# Fitting an antibody to the acidic strand of a plasmid stabilization protein

A glutamate on a β-strand is the landmark of this site, offering a binder both a negative charge and hydrogen-bonding groups, with aspartates and hydrophobic side chains nearby. It belongs to the target, a plasmid stabilization system protein from Methanosarcinaceae.

Target sequence: MNYEGLFTNAFKKDLKAIKKKHPDNLNKIVDSIENKILNTPFSEDVKQLTCFNYYRFRVGKYRIIFDFEDDNKLLFLAVDIRSSIYEKLRERFNKC

Starting antibody Fv: VH: QVELVQSGAEVKKPGESLKISCKGSGYNFALRRIGWVRQAPGKGLEWMGIIRPLDDFIRYSPSFQGQVTISADKSISTAYLQWSSLKASDTAMYYCATLGRLLAKRQYWGQGTLVTVSS VL: DIALTQPASVSGSPGQSITISCTGTSSDGGLSDLVSWYQQHPGKAPKLMIYDVSKRPSGVSNRFSGSKSGNTASLTISGLQAEDEADYYCSSGNEFSPDQVFGGGTKLTVL

Here is the predicted structure of the unmutated complex.
């Protein structure tokens, strides 16, 4: 694991919501963070979001939104299904 | 050890262009944001903007949008602040710093570059 | 604009305690918990004294403390010493944007 994960309270709330509705999807999301994103944030599942200055990682229908906070740390900002994630980002950041 | 080294002092005339630099070492330059801070003589600190060299994403303070250009060359671990046409009011000390939203405790500041613009 | 307001100057005698305030005038719901304080001596780069409202970096004296109540952050310097004479700036950020805001600065004079 090459990076340490930092998690916003908003991200933790997103995970709790997914755990309540779709616990098997939570396991896939946590596995992707621990075994993929934190090992290398440069895979082909990662794309830069130009308007928000963040990166997304795709896991099935879900999008995990993260950013670089330090040279060895990643900040996790949001997670939701693809159809909802960009509205959630607009609500949280007041721009775009 | 992390170090930010800025280019030397500049004496310029109004209307001239200028590009000053900030070279980072001792960390992964591409992954950390570099901010620029202006301090006019006898005045306070003003945040000008910030760049992430990895992807060249830039945020400007509204007061400086369109007034300067922030850029970086990650191949030589260097950030830049640039004017196309200097004004006397650009006379100030300019600092680079590793600023970020959750990295306040691990901030590093350059020594400053004094820019003097006079006829 | 979104601003942080500080008094222009404060003064104190050696051994006293002084407090410098920093009040946010933000339409976005006030001053966040990502408040920092900087000390700047003439001709020097700013030095981080307090981050995250109240935390001290390694090497900063425990005479420096920070707090926040509502929309106002405070830097308190106890046991005031001549070397504390400097300019002090607050700054604010938030966890969703890399943008920073500085206060106007406060000149501390040690009498």
């Amino acid at each position: 694991m090459n990076y340490e994960g930092l998690f916003t309270n908003a991200f933790k709330k997103d995970l709790k919501a997914i755990k309540k509705k779709h616990p098997d999807n939570l396991n896939k999301i946590v596995d992707s963070i621990e075994n993929k994103i934190l090992n290398t944030p440069f895979s082909e599942d990662v794309k830069q979001l130009t308007c928000f200055n963040y990166y997304r990682f795709r896991v099935g229908k879900y999008r995990i939104i993260f950013d670089f906070e330090d040279d060895n740390k990643l900040l996790f900002l949001a997670v939701d299904i693809r159809s909802s994630i960009y509205e959630k980002l607009r609500e949280r950041f007041n721009k775009c | 050890q992390v170090e930010l080294v800025q280019s030397g002092a500049e004496v310029k005339k109004p209307g001239e262009s200028l590009k000053i630099s900030c070279k980072g070492s001792g960390y992964n330059f591409a992954l950390r944001r570099i901010g620029w801070v202006r301090q006019a003589p006898g005045k306070g600190l003003e945040w000008m903007g910030i760049i992430r060299p990895l992807d060249d994403f830039i945020r400007y303070s509204p007061s400086f949008q369109g007034q300067v250009t922030i850029s970086a060359d990650k191949s030589i671990s260097t950030a830049y602040l640039q004017w196309s046409s200097l004004k006397a009011s650009d006379t100030a000390m300019y600092y680079c710093a590793t600023l970020g939203r959750l990295l306040a405790k691990r901030q590093y500041w350059g020594q400053g570059t004094l820019v003097t613009v006079s006829s | 604009d979104i601003a942080l307001t500080q008094p222009a100057s404060v003064s104190g005698s050696p051994g006293q305690s002084i407090t410098i305030s920093c009040t946010g005038t933000s339409s976005d719901g006030g001053l966040s918990d990502l408040v920092s304080w900087y000390q700047q001596h003439p001709g020097k780069a700013p030095k981080l004294m307090i981050y995250d409202v109240s935390k001290r970096p390694s090497g900063v004296s425990n005479r420096f403390s920070g707090s926040k109540s509502g929309n106002t952050a405070s830097l308190t310097i106890s046991g005031l010493q001549a070397e504390d004479e400097a300019d002090y700036y607050c700054s604010s950020g938030n966890e969703f944007s890399p943008d920073q805001v500085f206060g106007g600065g406060t000149k501390l004079t040690v009498l």

All structures and binding outcomes here come from prediction, and none has been measured. H: and L: mark the antibody's heavy and light chains, each numbered sequentially, and unprefixed residues are the target's.

At the start, CDR-H3 lies against that glutamate, Glu69, while CDR-H1 meets Asp67, Phe68, Asp70 and Asp71. Each variant is compared with the template, meaning the best design so far.

## 1. H:L31K + L:E95N

H:L31K + L:E95N underperforms the starting template in silico. H:Leu31 normally rests against Phe68 and Asp71, and L:Glu95 in CDR-L3 against Thr8, but the variant yields no reliable complex. Lysine may suit the aromatic neighbour less well than leucine, though either mutation could be responsible.

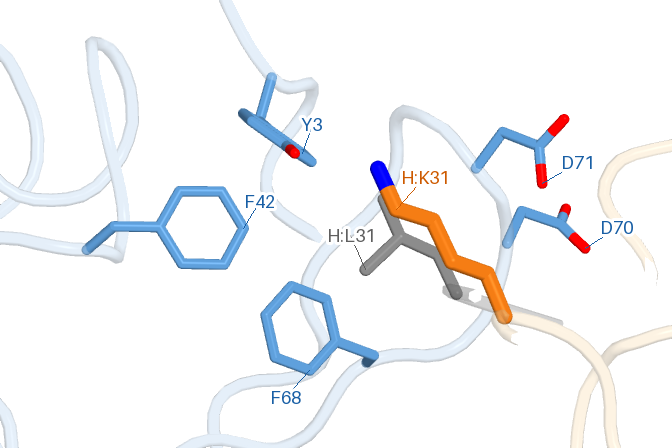
H:L31K near Tyr3, Phe42, Phe68, Asp70 and Asp71, with the old side chain gray, the new one orange and target residues blue. Each close-up shows one of several predicted models, with close polar atoms joined by dashes; the text counts only contacts that most of the models share.

## 2. H:L54P + H:D55G

H:L54P + H:D55G is strongly disfavored by the calculation. In the template's CDR-H2, H:Leu54 touches Phe68 and H:Asp55 hydrogen-bonds to Gln48 and Tyr55. The variant cannot be placed with confidence. Glycine has no side chain to make those bonds, and pairing it with proline may also reshape the loop.

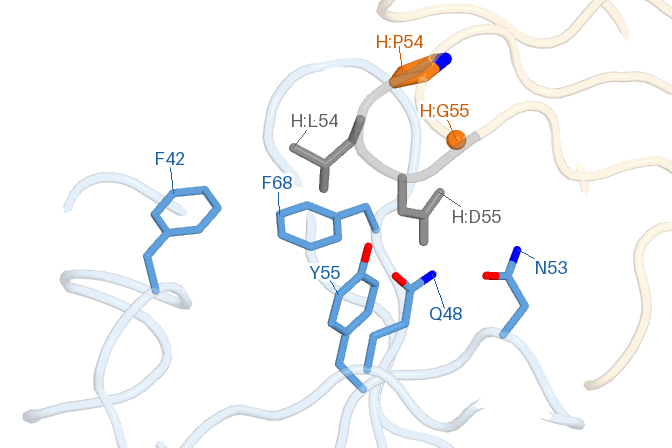
H:L54P + H:D55G with Phe42, Gln48, Asn53, Tyr55 and Phe68.

## 3. H:R101Y + H:L102F

The CDR-H3 pair H:R101Y + H:L102F is predicted to be harmful. H:Arg101 forms salt bridges with Asp67 and Glu69, while H:Leu102 leans on Glu69 and Leu75. No trustworthy pose emerges with the aromatics. Lost charge is a plausible cause, but it cannot be separated from added bulk.

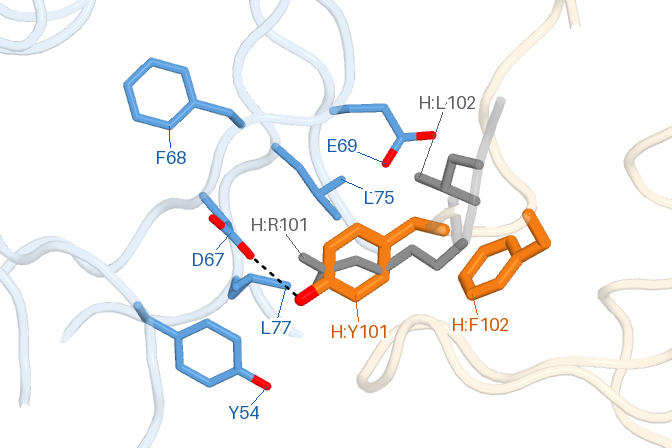
H:R101Y + H:L102F beside Asp67, Glu69 and Leu75.

## 4. H:L103N

H:L103N is predicted to be harmless, with no gain either, so the template stays. The leucine contacts Glu69 and Asp70 and makes a backbone hydrogen bond to Glu69, whereas asparagine only grazes Lys73. Those contacts appear dispensable in this background.

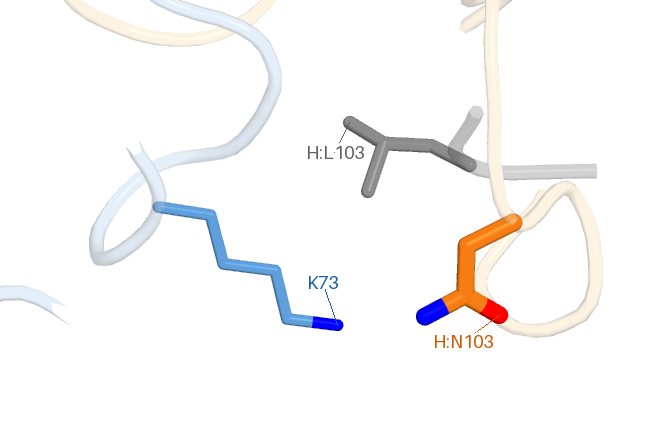
H:L103N near Lys73, with the old binder superimposed on the new pose.

## 5. H:G100T

H:G100T outperforms the template in silico and is carried forward. Both glycine and threonine merely brush Glu69, so direct contact does not explain the gain. Elsewhere, H:Arg101 adds a hydrogen bond to the Phe68 backbone, H:Leu103 reaches Leu6 and H:Arg52 settles against Tyr55, although some packing against Glu69 and Asp71 is lost. Replacing a flexible glycine with a β-branched residue may steady CDR-H3.

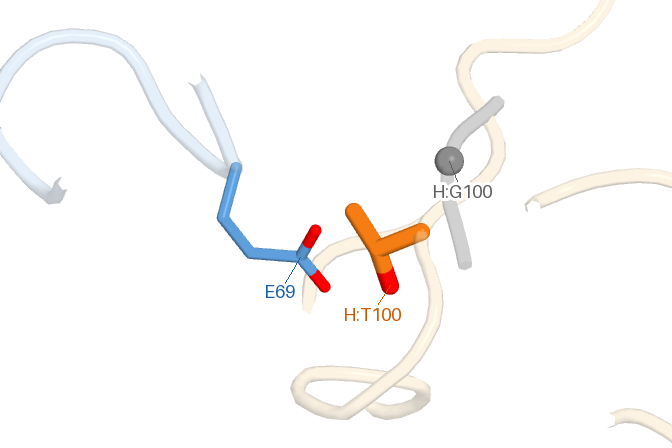
H:G100T next to Glu69.

## 6. H:L31F

With H:L31F, the design underperforms in silico. Phenylalanine touches Phe68 and Asp71 just as leucine does, but packing disappears between H:Arg52 and Tyr55, H:Asp55 and Gln48, and H:Arg101 and Asp67. The larger ring may nudge the neighbouring loops out of position.

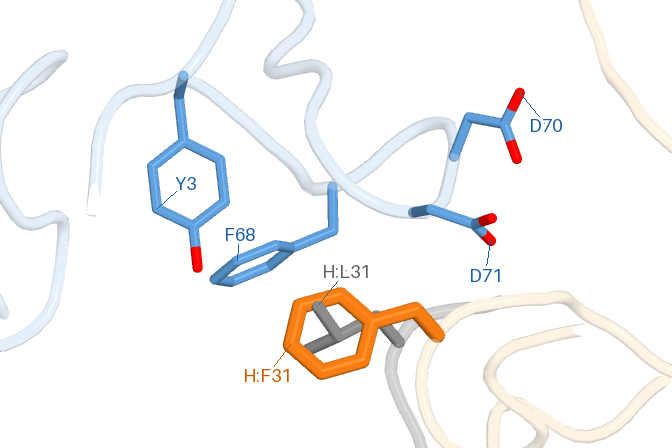
H:L31F among Tyr3, Phe68, Asp70 and Asp71.

## 7. H:R101H + L:E95D

H:R101H + L:E95D is predicted to be very harmful, and no dependable complex results. Histidine is shorter than arginine and mostly neutral, so it probably cannot maintain the salt bridges to Asp67 and Glu69. Aspartate may also fall short of Thr8 and the Asn9 backbone, which L:Glu95 reaches.

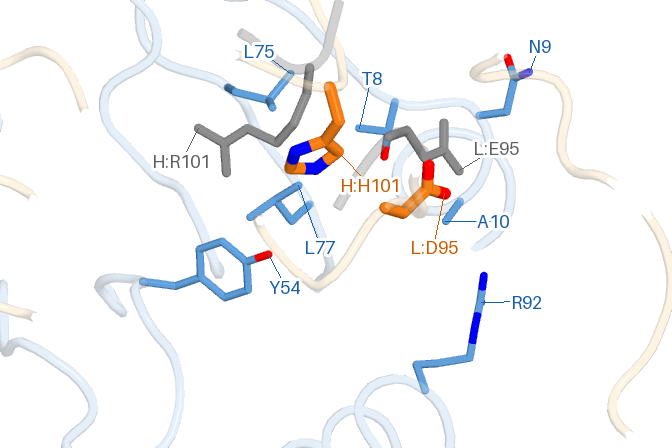
H:R101H + L:E95D with Thr8, Asn9, Tyr54 and Leu75.

## 8. H:R32Y

H:R32Y underperforms by a wide margin in silico. This CDR-H1 arginine lies against Asp70 and forms a salt bridge with it. The tyrosine variant's placement is uncertain, but leaving that carboxylate without its positive partner is a likely cost.

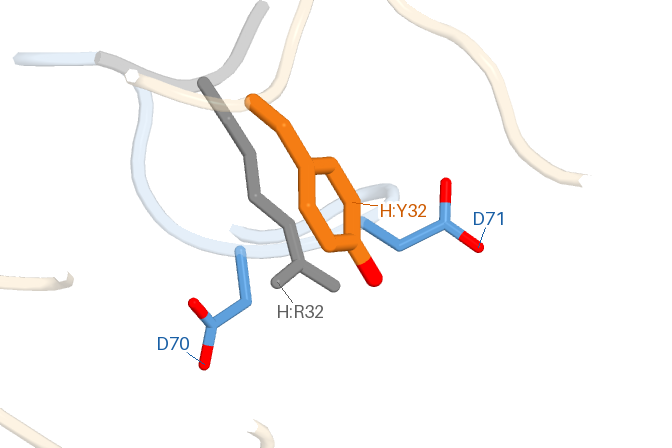
H:R32Y beside Asp70 and Asp71.

## 9. H:L102V + L:G29V

H:L102V + L:G29V is favored by the calculation and becomes the template. H:Val102 keeps leucine's backbone hydrogen bond to Glu69 and its contact with Leu75, and also nestles against Glu69. H:Leu103 gains a backbone bond to the same glutamate, while H:Arg106 loses a salt bridge to Asp71.

Neither L:Gly29 nor L:Val29, in CDR-L1, contacts the target consistently. The compact H:Val102, a shape suited to extended backbone, is therefore the more tempting explanation, but this variant does not isolate it.

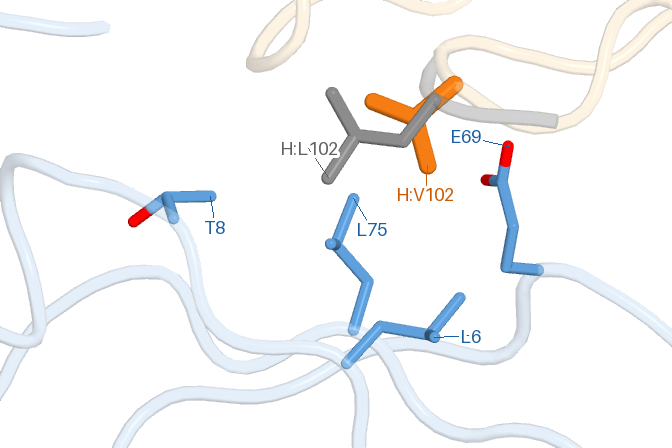
H:L102V with Leu6, Thr8, Glu69 and Leu75.

## 10. H:L31R

H:L31R is heavily disfavored by the calculation. Arginine preserves leucine's current contacts with Phe42 and Phe68 and even hydrogen-bonds to Tyr3. However, H:Arg33 loses its bonds to Asn53, and H:Thr100 its packing against Glu69. As with phenylalanine, a larger residue here seems to cost contacts elsewhere.

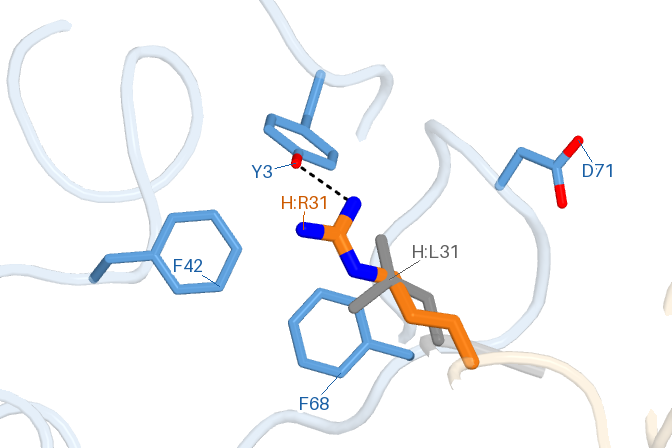
H:L31R among Tyr3, Phe42, Phe68 and Asp71.

## 11. H:R32N

For H:R32N, the predicted harm is large. Asparagine still touches Asp70 and adds a hydrogen bond to Asp71, but the salt bridge is gone, as are the bonds from H:Arg33 to Asn53. Since a small amide and a large aromatic both fare badly, positive charge is probably what this position supplies.

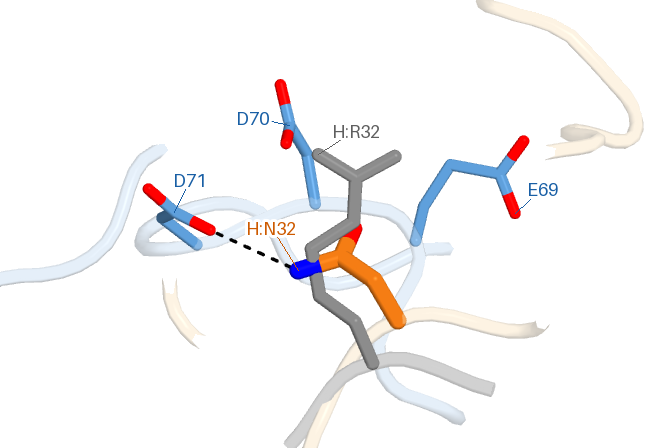
H:R32N alongside Glu69, Asp70 and Asp71.

## 12. L:S97N

L:S97N comes out about neutral in the calculation and is not kept. Serine and asparagine both sit against Phe93, so this CDR-L3 contact seems to accept either small polar residue. Hydrogen bonds gained by H:Asn28 and L:Glu95 may offset those lost by H:Arg33 and H:Asp55.

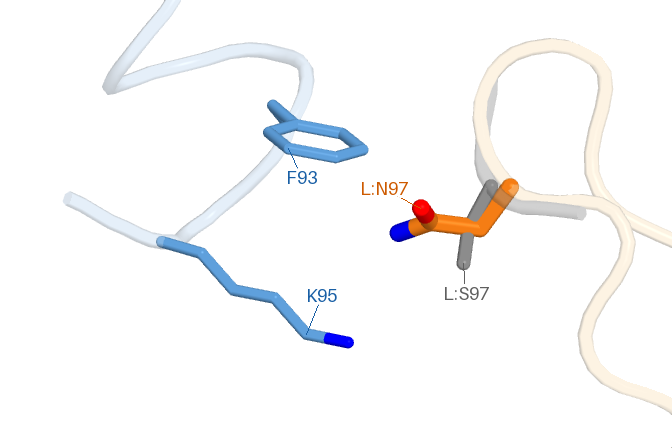
L:S97N near Phe93 and Lys95.

## 13. L:V29G + L:Q100P

L:V29G + L:Q100P is predicted to be helpful, and both mutations enter the template, restoring the original L:Gly29. Neither position holds a stable target contact before or after. H:Asn28 gains a backbone hydrogen bond to Asp71 and H:Asp55 a bond to Asn53, while H:Arg101 loses its bond to the Phe68 backbone. Proline might stiffen CDR-L3, but the contacts do not reveal the cause or which mutation matters.

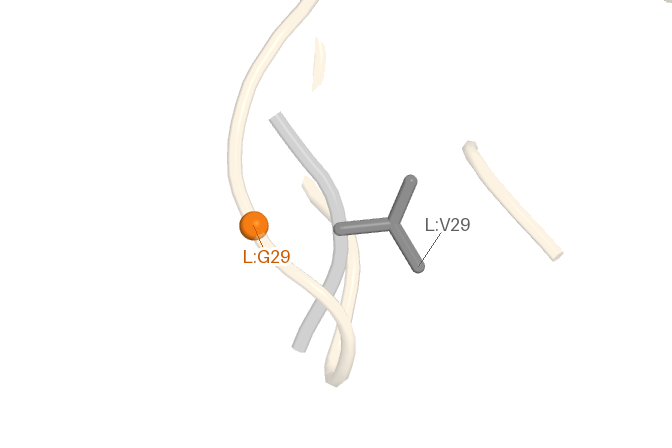
L:V29G with the old binder superimposed on the new pose and no target residue near enough to draw.

## 14. H:L31F + H:R101F

H:L31F + H:R101F badly underperforms the template in silico. H:Phe31 extends leucine's contact with Phe68 to Asp70 and Asp71. H:Phe101 retains the backbone bond to Glu69 and the Leu75 contact, but forfeits the salt bridges to Asp67 and Glu69. H:L31F is already disfavored alone, so both mutations may contribute.

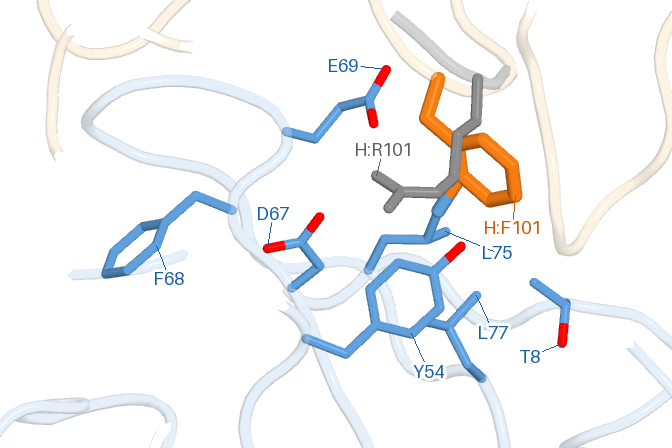
H:R101F with Tyr54, Asp67, Glu69, Leu75 and Leu77.

## 15. H:R101W

On its own, H:R101W is sharply disfavored by the calculation. Tryptophan spreads across Tyr54, Glu69, Leu75, Leu77 and Phe93 and hydrogen-bonds to Asp67, but it cannot form arginine's salt bridges. H:Arg33 and H:Asp55 also lose bonds to Asn53. Broader packing apparently does not replace a positive charge between these carboxylates.

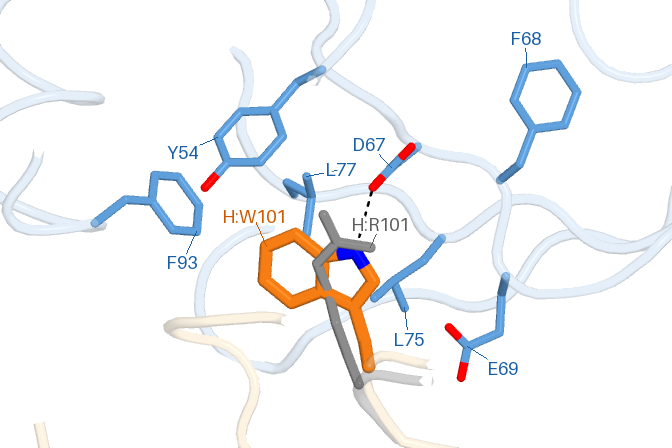
H:R101W amid Tyr54, Asp67, Glu69, Leu75, Leu77 and Phe93.

## The resulting design and what the target wants

Variant 13 is the best overall and far outperforms the start in silico. Its net mutations are H:G100T + H:L102V + L:Q100P.

Final sequence: VH: QVELVQSGAEVKKPGESLKISCKGSGYNFALRRIGWVRQAPGKGLEWMGIIRPLDDFIRYSPSFQGQVTISADKSISTAYLQWSSLKASDTAMYYCATLTRVLAKRQYWGQGTLVTVSS VL: DIALTQPASVSGSPGQSITISCTGTSSDGGLSDLVSWYQQHPGKAPKLMIYDVSKRPSGVSNRFSGSKSGNTASLTISGLQAEDEADYYCSSGNEFSPDPVFGGGTKLTVL

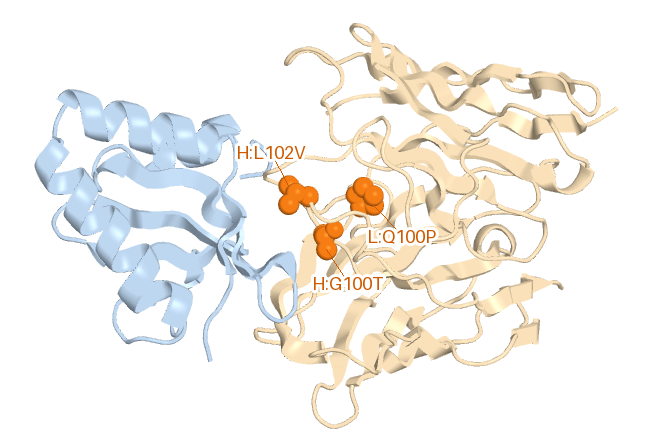
The final complex, with the target pale blue, the binder pale orange and side chains that differ from the start as orange spheres.

Above all, the predictions favor arginines facing the acidic strand: H:Arg101 at Asp67 and Glu69, and H:Arg32 at Asp70. H:Arg33 and H:Arg52 also pair with Asp67 in the model, although no variant tests them.

Around those charges, they favor leucine at H:31 against Phe68, threonine at H:100, and keeping the H:Leu54 and H:Asp55 pair, whose aspartate bonds to Gln48, Asn53 and Tyr55. H:Val102 and L:Pro100 are supported only as parts of paired mutations. The untested L:Phe96 supplies aromatic packing against Ala10, Leu77 and Arg92, while H:103 and L:97 both tolerate asparagine.

For better predicted binding, avoid neutral replacements at H:32 and H:101, larger or charged residues at H:31, and the proline–glycine pair at H:54 and H:55. Judge any new contact by what the rest of the interface gives up for it.